# Editing a nanobody against a DUF1330 protein

The target is a DUF1330 domain-containing protein from Actinomycetes.

Target sequence: MAITLCVLLWAAEGEGETLGAYESDVLTLVPAHGGRVLQRVTNVAHTDDAAHGGVQPTEVQIIEMPDEDALAAYIADPARAGRLDVRERAVARTEILRVRPVD

Starting nanobody, numbered sequentially along the chain: QVQLVESGGGMVQPGGSLRLSCAASGFFFMLFGMSWVRRAPGKGPEWVSYISEGGRTIDYADSVKGRFTISRDNAKNTLYLQMNSLKPEDTALYYCARNKDKYSPREFDIWGQGTQVTVSS

The two are predicted to dock like this:
Amino acid sequence: MAITLCVLLWAAEGEGETLGAYESDVLTLVPAHGGRVLQRVTNVAHTDDAAHGGVQPTEVQIIEMPDEDALAAYIADPARAGRLDVRERAVARTEILRVRPVD
Amino acid sequence: QVQLVESGGGMVQPGGSLRLSCAASGFFFMLFGMSWVRRAPGKGPEWVSYISEGGRTIDYADSVKGRFTISRDNAKNTLYLQMNSLKPEDTALYYCARNKDKYSPREFDIWGQGTQVTVSS
């Protein structure tokens, strides 16, 4: 059964552009693992307030993967592992929800 | 099911060593910073150590610097704490905890049940 995720990302202070570039890069791996990026949006009201780690997320993604194995492979893809230090700099907080469409 | 399970605790003499492990499941371990937190008998929780998701940022409480080493193996979804030169004051229940974000290193959203470490002669 397909898995739908809502991914919430908070950029580190001053790293909104870096987060965007990093995510554009790693999201190209989603179709390589049989998935789809259903929606990717950026918060137009976002602020990089380091004191709060940002109250609102910087970016939200809705991603569909065909199963748990595909999702795990996407997260652990070697192409992503080589960029983990970029992620550490750019992403202050991650929240991942398992979701489903509302009829 | 999100879960953290600690192991490797036990009884040792002062000066001895132990290695704690924390097995993570139900979440993507490599995307999160992790900490060890301990609670000594009759005391409140004390943060012990932190490691970032890629391991590039590591920090320790002053009381354990030079004696404890935190590490992680993202391929095995496992967090470790190597404890050397153990002292009676290190006696505590040791918890693995997932950090909420990088700017609040003492905020944790997932905890394990803990593993007991007892240091006595």

All structures and changes in binding described here are predictions, not measurements.

## 1. F28→D + F32→M + R56→S

In the starting binder, our first reference, F28 rests on target L71 and I75, F32 touches target T94, and R56 forms a salt bridge with target D85. What happens when all three change?

The mutant ranks far worse, and no reliable binding position emerges. Putting a charge against the hydrophobic L71 and I75 is one plausible cause.

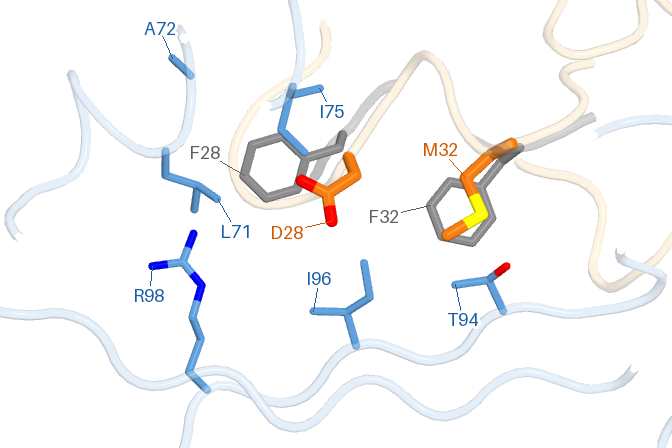
F28→D and F32→M near target L71, I75 and T94, with old side chains gray, new ones orange and target residues blue. These views use one predicted model apiece and draw its polar contacts as dashes; the text counts only contacts that most of the models share.

## 2. L31→S + G54→L

Binder L31 lies against target R87 and hydrogen-bonds to it through the backbone, while the backbone of G54 bonds to target E88. Can one shrink as the other grows?

The predicted effect is strongly negative, leaving the binder's placement uncertain. Serine may give up useful packing, or leucine may crowd the loop.

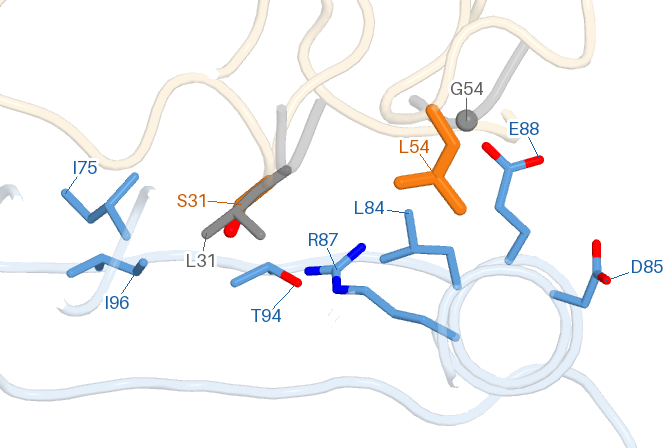
L31→S and G54→L near target I75, L84, R87 and E88.

## 3. F32→N + R56→Y

What comes of replacing binder F32, which touches target T94, along with R56, the partner of target D85?

The modelled interface deteriorates. N32 makes no lasting contact, and Y56 lies on target D85 and E88 without a salt bridge. Binder S52 gains packing on E88, but G55 loses its bond there. The missing ring at 32 may contribute.

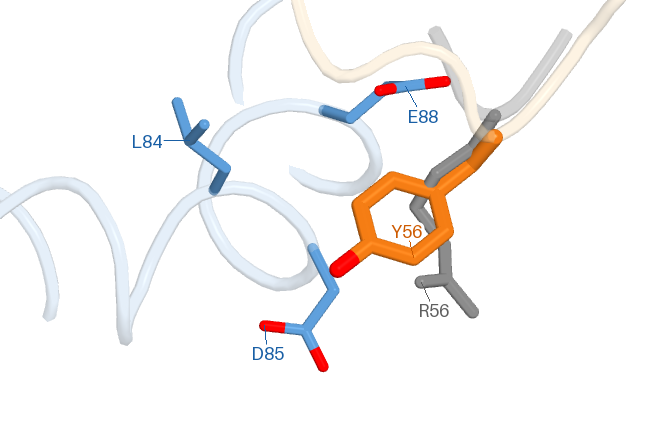
R56→Y beside target L84, D85 and E88.

## 4. L31→W + K100→D + K102→I

Binder L31 contacts target R87, K100 sits near the like-charged target R93, and K102 hydrogen-bonds to the target backbone at E88 and A92. How does this combination fare?

It comes out far behind in the prediction, with no dependable pose. Any relief of repulsion may be outweighed by tryptophan's bulk or by an isoleucine side chain that cannot hydrogen-bond.

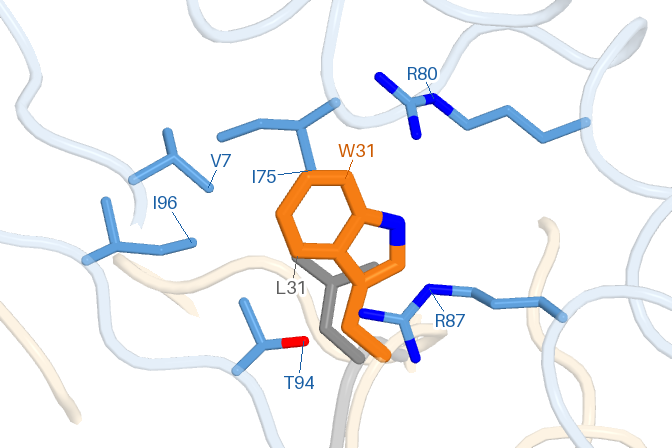
L31→W among target I75, R80, R87 and I96.

## 5. L31→Y + G55→H

Binder L31 and G55 make backbone hydrogen bonds to target R87 and E88, respectively. What do rings do here?

This mutant ranks worse. Y31 adds hydrogen bonds to target Y22 and R80, while H55 only grazes E88. Binder F28 shifts from target L71 toward Y74 and R80, M30 leaves target I75, and E53 loses its salt bridge to target R87. The new contacts seem to come at the expense of existing ones.

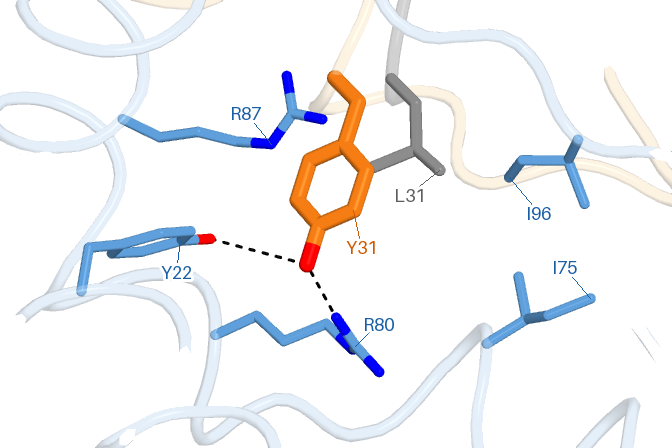
L31→Y among target Y22, R80 and R87.

## 6. F28→M + E53→R + G54→L

Binder F28 covers target L71 and I75, G54 bonds to target E88, and E53 pairs with target R87 despite lying near the acidic E88. What follows from edits that include reversing this charge?

The mutant falls far behind in the prediction and cannot be placed reliably. Arginine may repel R87, though either other edit could be responsible.

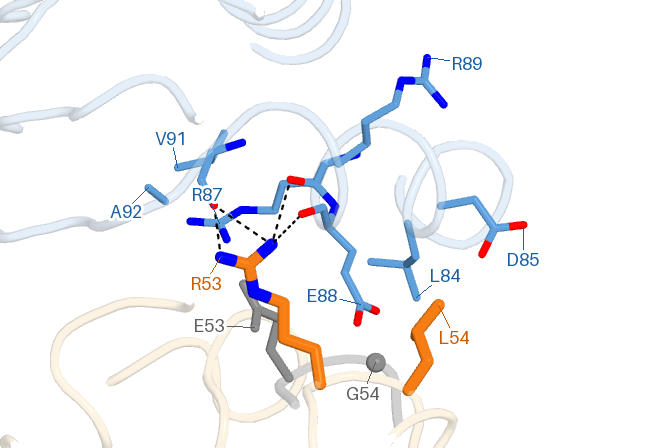
E53→R and G54→L near target L84, R87 and E88.

## 7. L31→W + E53→K + R56→N

Binder L31 and E53 both engage target R87, and R56 pairs with target D85. What is the effect of replacing them together?

The predicted effect is large and negative, with no trustworthy pose to inspect. The edits remove the binder's side of both salt bridges and add bulk at 31, any of which could hurt.

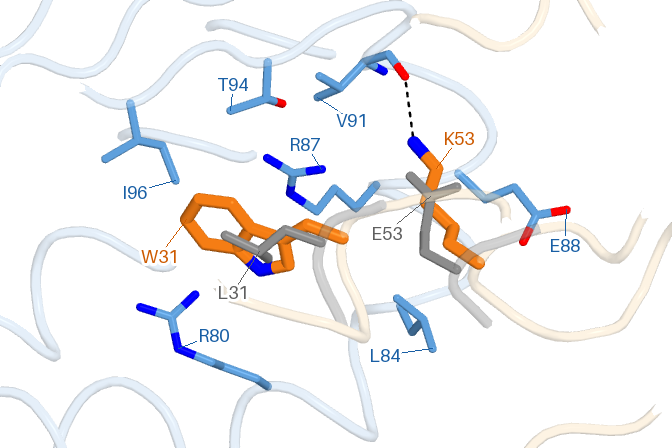
L31→W and E53→K near target R80, R87 and E88.

## 8. F28→W + D101→Y

How do larger side chains suit binder F28, on target L71 and I75, and D101, on target R93?

They come out behind in the prediction. W28 additionally reaches target L5, Y74 and I96, and Y101 adds target H52 and G53, while binder M30 loses target I75. These mostly expanded contacts do not explain the decline.

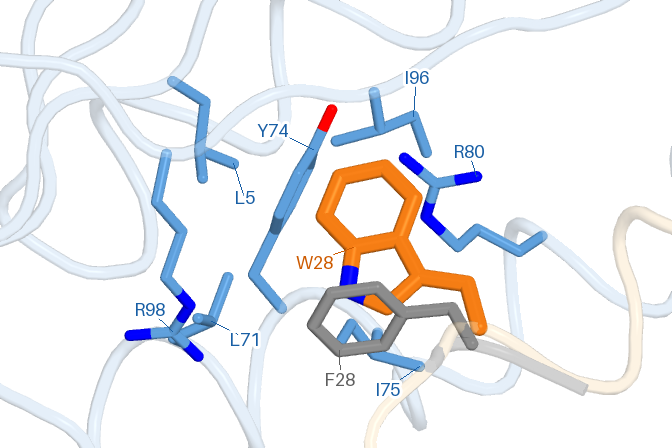
F28→W among target L5, L71, Y74, I75 and I96.

## 9. R56→G + K102→N

Binder R56 pairs with target D85, and K102 bonds to target E88 and A92. What happens without these two positive charges?

The prediction is essentially unchanged, and the reference stays. The G56 backbone bonds to target E88, while N102 keeps A92 and bonds to the backbone of target V91. Neither charge appears essential, perhaps because new hydrogen bonds compensate.

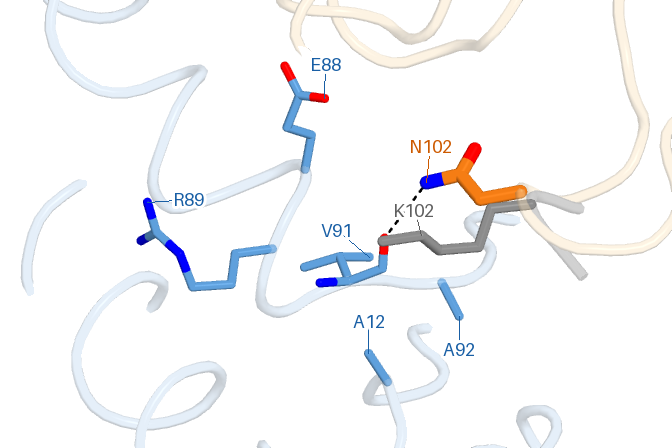
K102→N beside target E88, V91 and A92.

## 10. K100→R + D101→N

Binder K100 lies near target R93, and D101 rests against it. Do two conservative edits matter?

The modelled interface improves, making this mutant the reference. R100 still faces a like charge, and N101 only brushes target G53, A92 and R93. The contacts offer no clear reason, and neither edit can be credited alone.

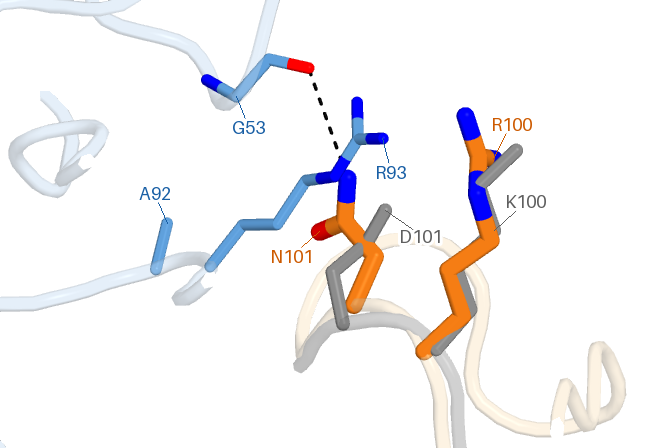
K100→R and D101→N near target G53, A92 and R93.

## 11. M30→I + S52→T

In the current reference, binder M30 touches target I75, R80, A81 and L84, and S52 hydrogen-bonds to target E88. What do branched side chains change?

The mutant ranks better, and both edits carry forward. I30 touches only L84, while T52 keeps the bond and also packs against E88. Binder N101 settles on target R93, and Y103 bonds to the backbone of target A11. Less flexible side chains may help seat the loops.

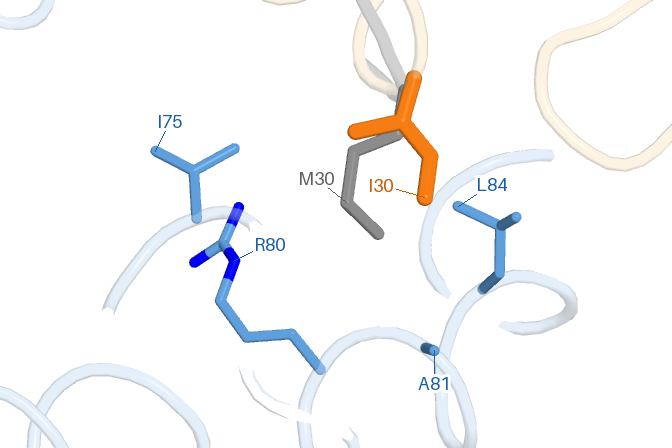
M30→I beside target I75, R80, A81 and L84.

## 12. L31→W + N101→W

Binder L31 now contacts target I75 and R87, and N101 contacts target R93. How does tryptophan fare at both sites?

The modelled interface deteriorates sharply. W31 adds target T94 and I96, and W101 adds target W10 and A92, but binder Y103 loses its bonds to target A11 and E13. The extra bulk may displace neighbouring parts of the binder.

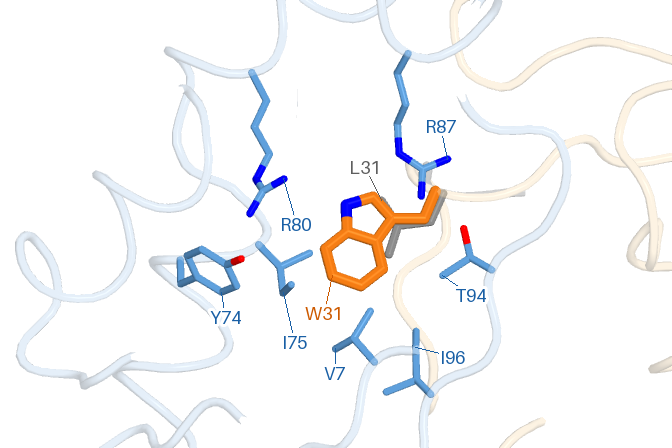
L31→W among target I75, R87, T94 and I96.

## 13. I30→M + L31→K + R56→K

Binder I30 touches target L84, L31 meets target I75 and R87, and R56 contacts target D85 and E88. What results from restoring methionine and introducing two lysines?

This combination ranks far worse and yields no convincing pose. K31 is a reasonable suspect, since it would put a positive charge beside R87.

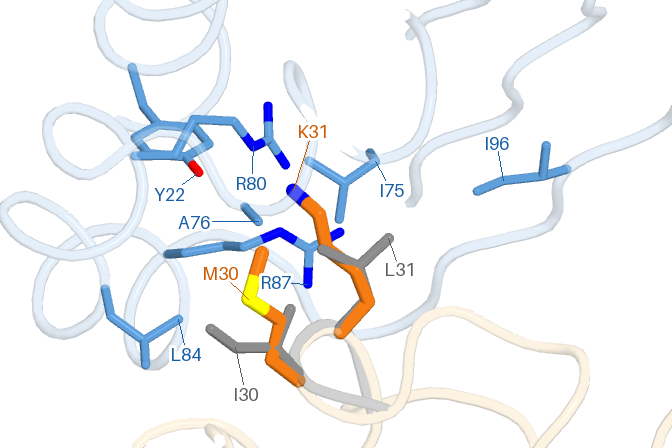
L31→K and I30→M, overlaid on the reference pose, near target I75, R80, L84 and R87.

## 14. T52→S + Y103→D

Binder T52 engages target E88. Y103 bonds to the target backbone at A11, E13 and D48 and lies against residues including A12 and A92. What do smaller replacements do?

The mutant comes out about level in the prediction, so the reference is kept. S52 retains both interactions with E88, D103 makes only glancing contact, and binder R56 loses its salt bridge. The tyrosine's broad contacts may matter less than they appear to.

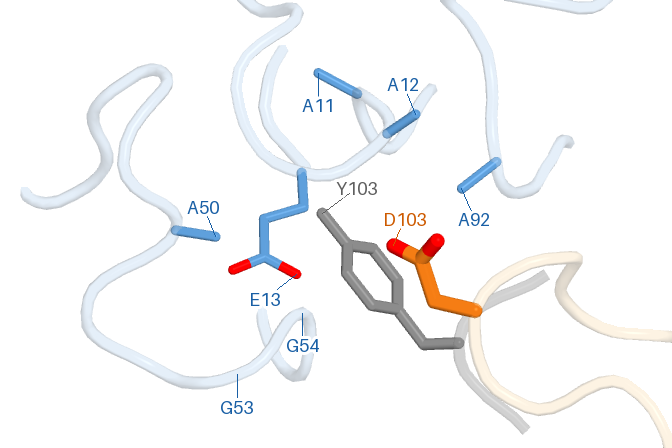
Y103→D near target A11, A12, E13 and A92.

## 15. L31→F + N101→Y + Y103→I

Binder L31 sits on target I75 and R87, N101 on target R93, and Y103 along target A11 to E13. What if the first two gain rings and the third loses one?

The predicted effect is strongly negative. F31 adds target R80 and I96, and Y101 hydrogen-bonds to R93, but I103 finds no stable partner and binder I30 moves from target L84 to I75. Since losing Y103 is tolerated in mutant 14, bulk at 31 or 101 seems the likelier cause.

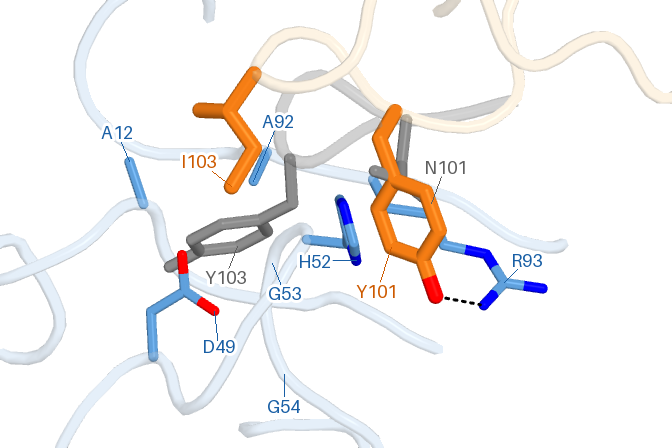
Y103→I and N101→Y near target A12, H52, G53 and R93.

## 16. F29→L + F32→Y + G54→A

Binder F29 has no regular target contact, F32 touches target T94, and the G54 backbone bonds to target E88. How do modest changes in size play out?

The mutant comes out ahead in the prediction and becomes the reference. L29 remains unengaged, Y32 keeps T94, and A54 keeps its bond while reaching target L84. Binder G55 and Y103 lose bonds to target E88 and A11, respectively. Alanine may fill a space too small for leucine, although its contribution is not isolated.

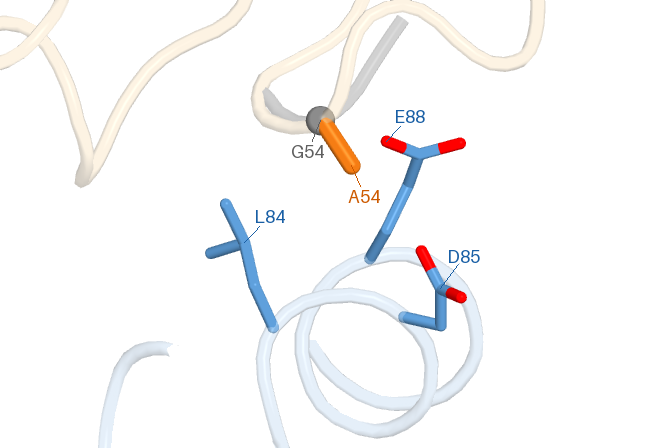
G54→A beside target L84, D85 and E88.

## What this target wants

Mutant 16 is the best design overall and ranks far better than the start in predicted binding. It carries F29→L + M30→I + F32→Y + S52→T + G54→A + K100→R + D101→N.

Final sequence: QVQLVESGGGMVQPGGSLRLSCAASGFFLILYGMSWVRRAPGKGPEWVSYITEAGRTIDYADSVKGRFTISRDNAKNTLYLQMNSLKPEDTALYYCARNRNKYSPREFDIWGQGTQVTVSS

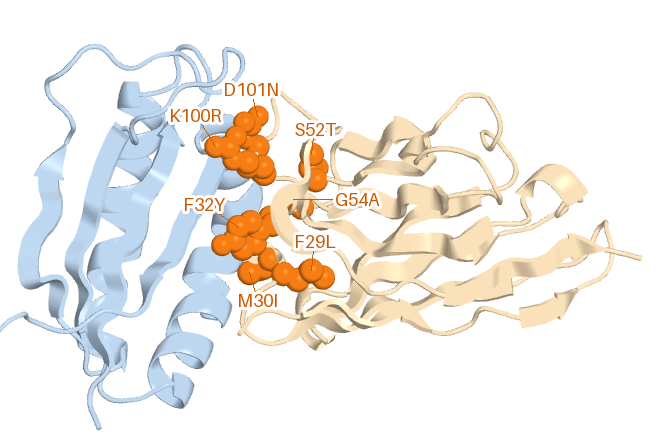
The final complex, with the target pale blue, the binder pale orange and side chains that differ from the start as orange spheres.

Every mutant combines edits, so preferences at single positions are inferred. In the binder's CDR1 loop, the predictions favor phenylalanine at 28 against target L71, A72 and I75, isoleucine at 30 on target L84, leucine at 31 on target R87, and an aromatic ring at 32 on target T94.

In CDR2, they favor a small hydroxyl side chain at 52 for target E88, glutamate at 53 for target R87, and a small residue at 54 beside target L84. In CDR3, they favor a compact polar residue at 101 and a hydrogen-bond donor at 102, whose backbone pairs with target A92. Binder R56 and Y103 appear more replaceable.

The predictions argue against replacing binder L31, reversing the charge at 53, or adding bulk such as leucine at 54 or a ring at 101. Larger rings often touch more of this target and still rank worse.